Scientist: A glutamate on a helix of the target, ribonuclease P protein component 4 from Methanosarcinales, sits cupped by two loops of our nanobody.

The target is MRRKNKKEWIREMAHKRIRLLFKLAEESFEKAPRLSNRYVQLAKKISMRHRIRMPRALKRRICKECGTFLVPGSNCRIRIRNDRILTTCLECGMIMRIPF

The starting nanobody is QVQLVESGGGLVQPGGSLRLSCAASGFDFDDVWMNWYRQVPGQGLEWVTSILTVGNTYYADSVKGRFTVSRDNPKSTVSLQMNSLKPEDTGVYYCMALDFSPDDDEHWGQGTQVTVSS

Predicted complex (target, then binder):
Amino acid sequence: MRRKNKKEWIREMAHKRIRLLFKLAEESFEKAPRLSNRYVQLAKKISMRHRIRMPRALKRRICKECGTFLVPGSNCRIRIRNDRILTTCLECGMIMRIPF
Amino acid sequence: QVQLVESGGGLVQPGGSLRLSCAASGFDFDDVWMNWYRQVPGQGLEWVTSILTVGNTYYADSVKGRFTVSRDNPKSTVSLQMNSLKPEDTGVYYCMALDFSPDDDEHWGQGTQVTVSS
């Protein structure tokens, strides 16, 4: 049986936990949006603790200013201008500019 | 190789219906958000609707109650049912996948034309 080094295994488990937390945030968003925010904030903490680069698409679902889990058409507004996607967090007004 | 191919566009009279389809390949379809955007003549690109990995759906105010997005993960397809179509719905409709893989890519289709005119 081949043993993975401890650091590689810890990083693998951390990636799985981050993705799981985002799925939990999706599932809880309609009934418990504050819990969704807690889930994505925990995922961010795990990313920082283990120095794991969070996938850009996931990172962009967290408001950089207030930490809210961003869902299009609900708590954020999406506009397209100058070849960029503008995501406005409706909780705090932060505008995230995403090139595409 | 990632591909998104839209279909189902056409010419329809105001009040009519169309069903758009988007066939996906080359990525893990189960683990992406699927989105529809439209290019409206003279107004640029607009977000229309999103469907999350868990199946929750969200719509732009201009299409709420008229459009319904759905996904069929075993077939790697997303569909947009468009009812009560209006001339202002005219445009090129694109599907887009937000891929949460380490490559971190947005994947866009080539678009399908929808024309609502009498």

With each chain numbered sequentially, not by an antibody scheme, that glutamate is Glu26. What surrounds it?

Colleague: The binder's CDR1 and CDR2 hydrogen-bond to it, CDR3 lies along a basic stretch around the target's Arg56, and the framework covers hydrophobic strand residues. All structures here are predicted, and each outcome comes from comparing computed interfaces, with nothing measured.

Scientist: What does Tyr58→Lys do in the binder's CDR2?

Colleague: Predicted affinity decreases sharply. Tyr58 rests against the target's Phe29, Glu30, Val71 and Ser74 and hydrogen-bonds to Glu30. The lysine variant cannot be placed reliably, which suggests that a charge complementary to Glu30 is no substitute for the ring.

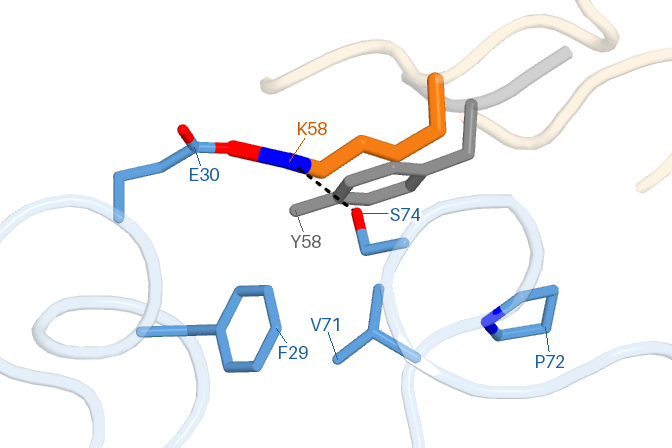
Tyr58→Lys near the target's Phe29, Glu30 and Val71, with the old side chain gray, the new one orange and target residues blue. Only one of the repeated predictions is pictured each time, with dashes for its possible hydrogen bonds; the text goes by what most predictions agree on, which may be fewer bonds.

Scientist: And Thr53→Ile with Tyr58→Trp, both in CDR2?

Colleague: That variant ranks far lower, and its position on the target is uncertain. Thr53 hydrogen-bonds to the target's Glu26 through both backbone and side chain. Isoleucine lacks the hydroxyl, and tryptophan reshapes the ring at 58, so either edit could be responsible.

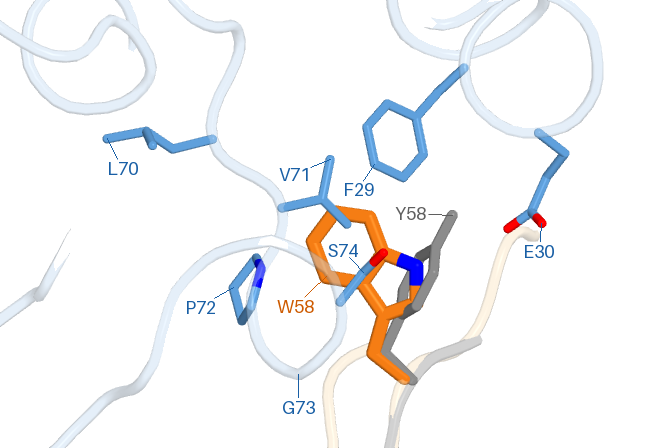
Tyr58→Trp, laid onto the earlier design's pose, near the target's Phe29, Glu30 and Leu70 through Ser74.

Scientist: What about Tyr58→Trp alone?

Colleague: It is a much poorer predicted binder, again without a dependable pose, so this edit suffices for a large loss. Tryptophan is aromatic but bulkier, and probably cannot reproduce tyrosine's hydrogen bond to the target's Glu30.

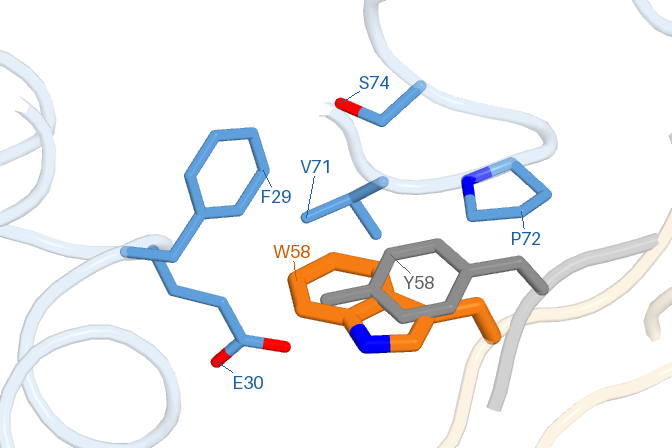
Tyr58→Trp beside the target's Phe29, Glu30, Val71, Pro72 and Ser74.

Scientist: How does Asp31→Glu in CDR1 fare with Val54→Ser in CDR2?

Colleague: The pair is predicted to impair binding. Asp31 forms salt bridges with the target's Arg19 and Lys23, which the longer glutamate only grazes. Ser54 keeps the backbone hydrogen bond to Glu26 and adds another, but loses valine's contact with Glu27. The binder's Trp33 also leaves the target's Pro72. The two edits' effects cannot be separated.

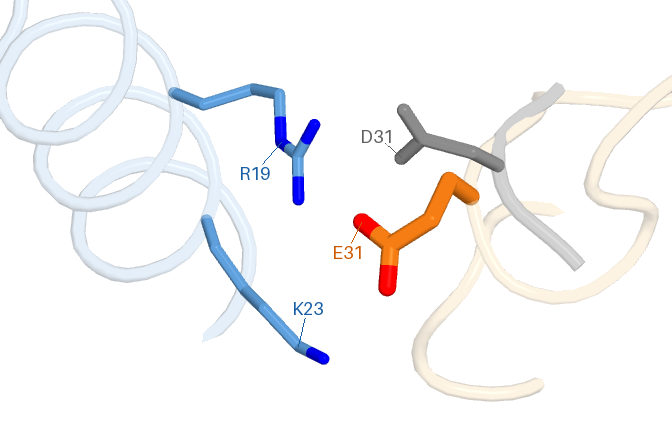
Asp31→Glu with the target's Arg19 and Lys23.

Scientist: And Val54→Glu?

Colleague: It ranks far below the running best, still the starting design, and no convincing complex emerges. Valine lies against the target's Glu26 and Glu27, so another carboxylate there is probably repelled.

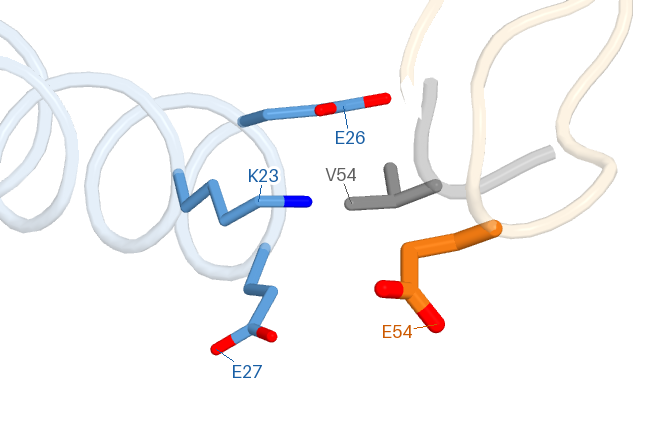
Val54→Glu near the target's Lys23, Glu26 and Glu27.

Scientist: What happens with Asp31→Glu plus Tyr58→Met?

Colleague: Predicted affinity decreases steeply, and the placement is unreliable. Methionine offers neither tyrosine's ring nor its hydroxyl for the target's Glu30. Glutamate may also disturb the salt bridges from position 31, so the cause stays open.

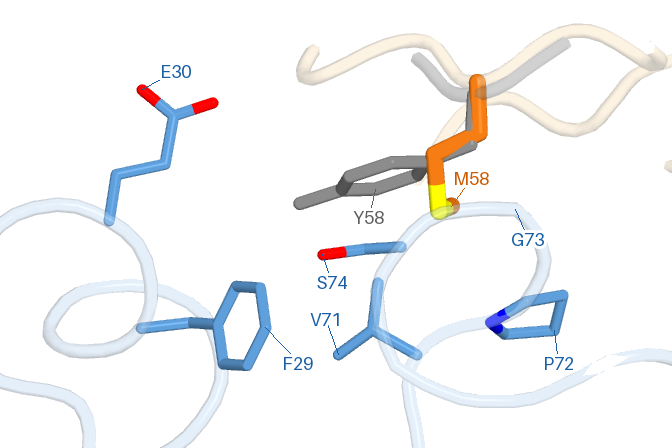
Tyr58→Met near the target's Phe29, Glu30 and Val71 through Ser74.

Scientist: In CDR3, what does Asp99→Phe do?

Colleague: It gives a poorer predicted binder. Both side chains merely brush the target's Ala57, so the ring finds little to cover. The binder's Pro102 and Asp105 gain contact with the target's Pro55 and Arg56, while Asp31 stops resting against Arg19. These mixed shifts don't clearly explain the loss.

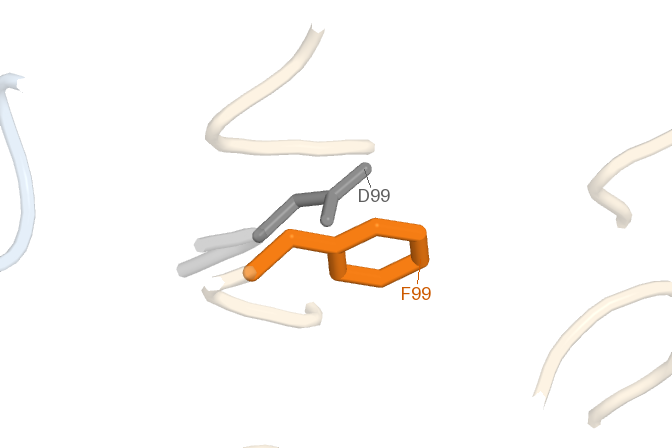
Asp99→Phe, with no target residue close enough to be drawn.

Scientist: And the binder's neighbouring Phe100→Ile?

Colleague: Predicted affinity increases, making this the running best. Phenylalanine touches the target's Arg19, Ala57 and Leu58, and isoleucine trades Ala57 for Pro55. The binder's Leu98 now reaches the target's Arg60, though Asp31 loses its packing against Arg19. A compact, branched side chain may let the loop settle better on this patch.

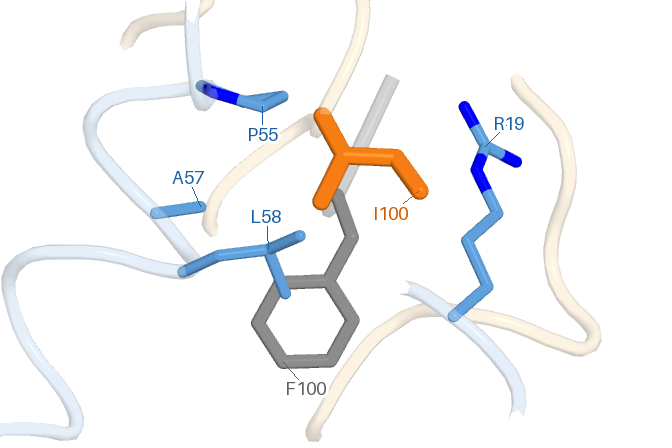
Phe100→Ile among the target's Arg19, Pro55, Ala57 and Leu58.

Scientist: With Ile100 carried forward, how does Thr53→Asn compare?

Colleague: It is predicted to impair binding severely, leaving no trustworthy pose. Threonine nestles against the target's Glu26 while hydrogen-bonding to it. Asparagine can donate hydrogen bonds too, so threonine's particular reach and shape seem to matter.

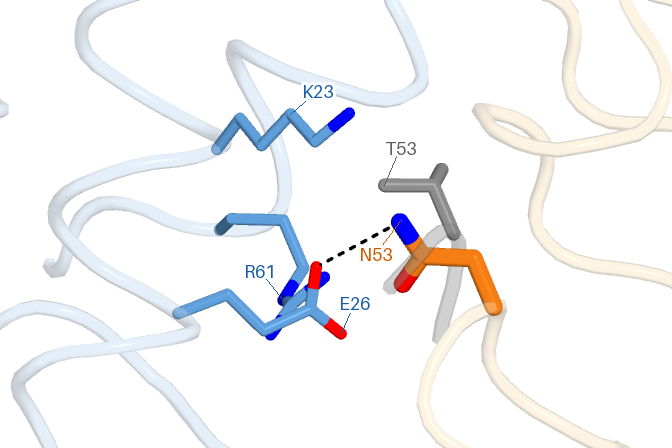
Thr53→Asn near the target's Lys23, Glu26 and Arg61.

Scientist: What about Glu106→Arg in CDR3?

Colleague: This variant ranks higher and becomes the running best. Glutamate forms a salt bridge with the target's Arg60 and touches the target's Phe100. Arginine instead lies against the target's Ile98 and brings a like charge near Arg60, while the binder's Leu98 loses its Arg60 contact. The new packing may help, but the contacts don't readily account for the gain.

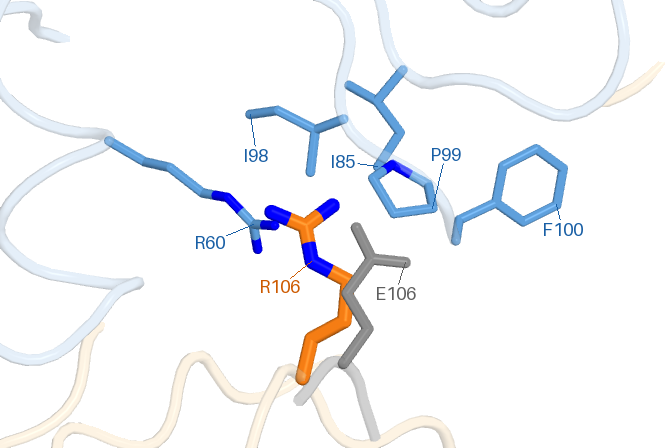
Glu106→Arg near the target's Arg60, Ile85, Ile98, Pro99 and Phe100.

Scientist: On that background, what does Asp99→Asn do?

Colleague: Predicted affinity is essentially unchanged, and Asp99 stays. Either residue just skims the target's Ala57. The charge appears dispensable when the side chain remains small and polar.

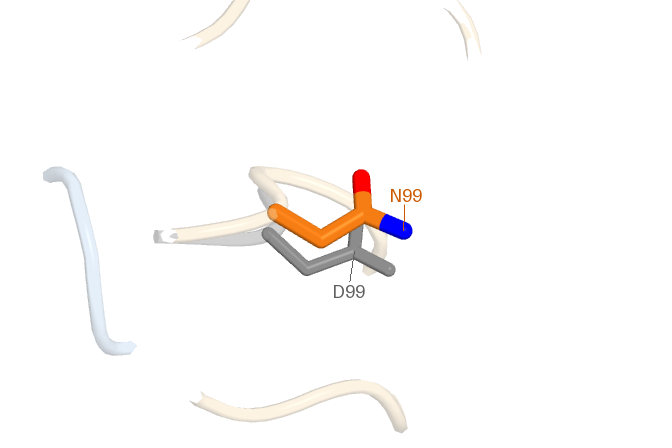
Asp99→Asn, with no target residue near enough to show.

Scientist: And Asp31→Ser in CDR1 with Ser50→Lys in CDR2?

Colleague: Together they make a far poorer predicted binder, with no settled pose. Serine at 31 cannot keep the salt bridge to the target's Lys23. Ser50 sits against the target's Pro72, where a long, charged lysine may not fit. Neither edit is tested alone.

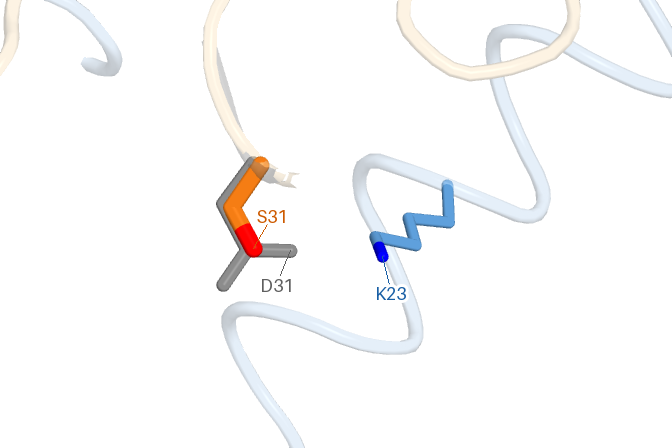
Asp31→Ser, laid onto the earlier design's pose, beside the target's Lys23.

Scientist: How about Val54→Tyr with Ile100→Trp?

Colleague: Predicted affinity decreases greatly. Tyr54 retains valine's contacts, reaches the target's Lys23 and hydrogen-bonds to Glu27. Trp100 meets Arg19 and Leu58, whereas Ile100 has no consistent contact in the current running best. But the binder's Trp33 loses its packing against the target's Glu26, and its Asn56 loses a hydrogen bond to Glu26's backbone. The added bulk may disturb that central grip, though neither edit can be singled out.

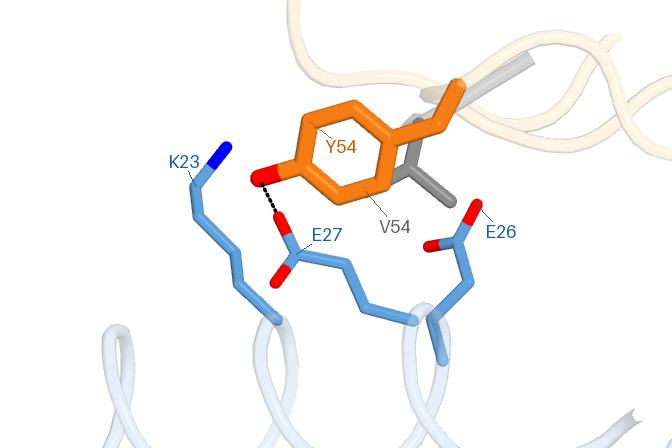
Val54→Tyr beside the target's Lys23, Glu26 and Glu27.

Scientist: What of Thr57→Ala in CDR2 with Leu98→Asp in CDR3?

Colleague: They are predicted to improve binding, and both enter the running best. Neither residue at 57 makes lasting contact with the target. Leu98 hardly reaches the target's Ala57, whereas Asp98 forms a salt bridge with Arg60, although the binder's Asp105 loses its own with Arg56. Giving Arg60 an acidic partner again is a plausible reason, but no variant isolates it.

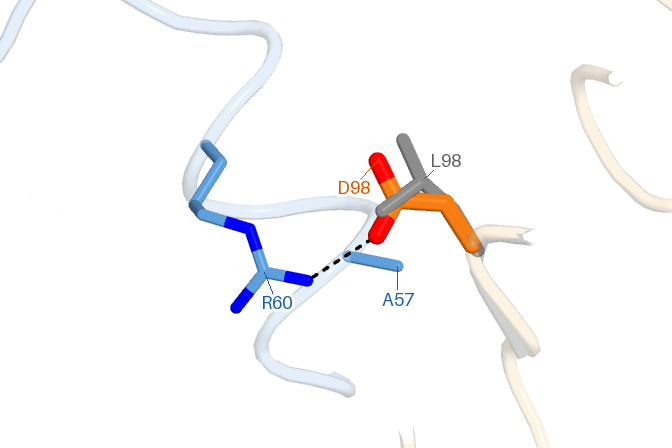
Leu98→Asp with the target's Ala57 and Arg60.

Scientist: And Pro102→Glu, also in CDR3?

Colleague: It ranks about level, so proline remains. Pro102 makes a backbone hydrogen bond to the target's Arg53. Glutamate only grazes that arginine, forming no salt bridge, and the binder's Ile100 loses contact with the target's Pro55. Those losses seem to cost little.

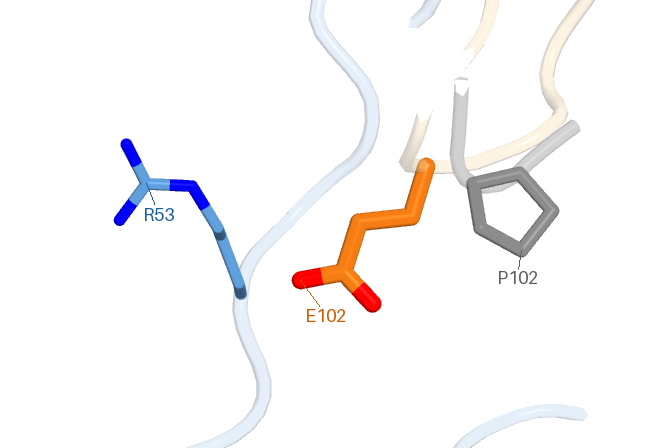
Pro102→Glu near the target's Arg53.

Scientist: What does Leu52→Tyr with Tyr58→Asn do in CDR2?

Colleague: The variant ranks much lower. Tyr52 keeps leucine's contact with the target's Glu26, adds Val71 and hydrogen-bonds to Pro72's backbone. Asn58, however, touches only Gly73, giving up Glu30, Val71 and Ser74. The binder's Ser50, Val54 and Ile100 also lose packing against the target's Pro72, Glu26 and Pro55, respectively. This fits the other Tyr58 replacements, though Tyr52 may contribute.

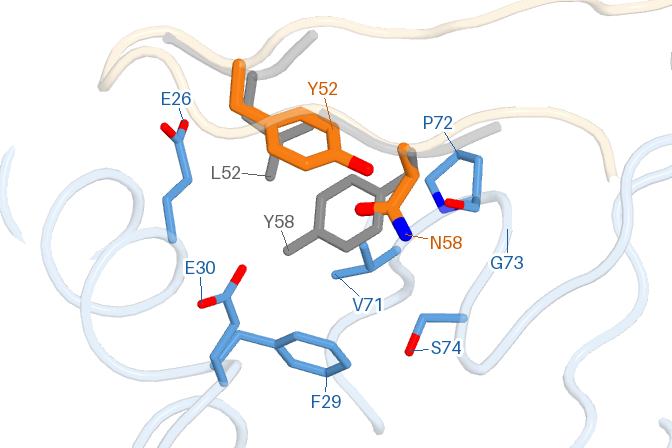
Leu52→Tyr and Tyr58→Asn near the target's Glu26, Phe29, Glu30 and Val71 through Ser74.

Scientist: Which design is best overall?

Colleague: The one carrying Thr57→Ala, Leu98→Asp, Phe100→Ile and Glu106→Arg. It ranks far higher than the start, and its interface is confidently predicted.

Its sequence is QVQLVESGGGLVQPGGSLRLSCAASGFDFDDVWMNWYRQVPGQGLEWVTSILTVGNAYYADSVKGRFTVSRDNPKSTVSLQMNSLKPEDTGVYYCMADDISPDDDRHWGQGTQVTVSS

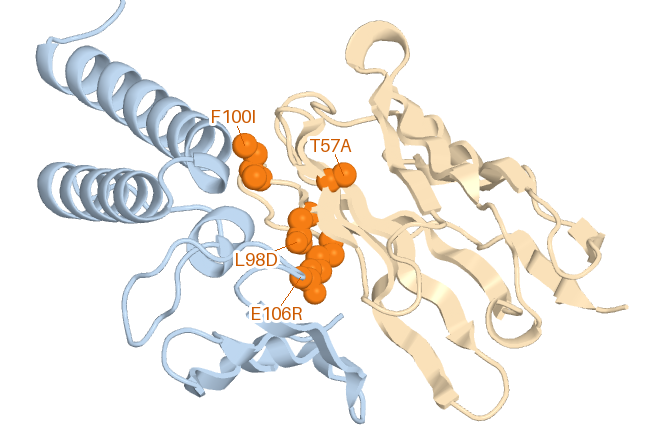
The final complex, with the target pale blue, the binder pale orange and side chains that differ from the start as orange spheres.

Scientist: So what does this target want from a binder?

Colleague: The predictions favor keeping the grip on its Glu26, made by the binder's Trp33, Leu52, Thr53, Val54 and Asn56. That means a small, branched hydroxyl side chain at 53 and a compact, uncharged one at 54. They also favor tyrosine at 58, with a ring to lie against the target's Val71 and a hydroxyl for Glu30. The framework's Tyr37, Leu45 and Trp47 cover a hydrophobic surface including the target's Ile78, Ile80 and Phe100, though no edit tests them.

In CDR3, they favor a branched aliphatic residue at 100 against the target's Pro55 and Leu58, and probably an acid at 98 facing Arg60. Arginine is preferred to glutamate at 106, where it finally hydrogen-bonds to the backbone of the target's Pro99 and touches the target's Phe100. They weigh against replacing the binder's Tyr58 or Thr53, putting an acid beside the target's Glu26 and Glu27, or placing a bulky ring at the binder's position 99.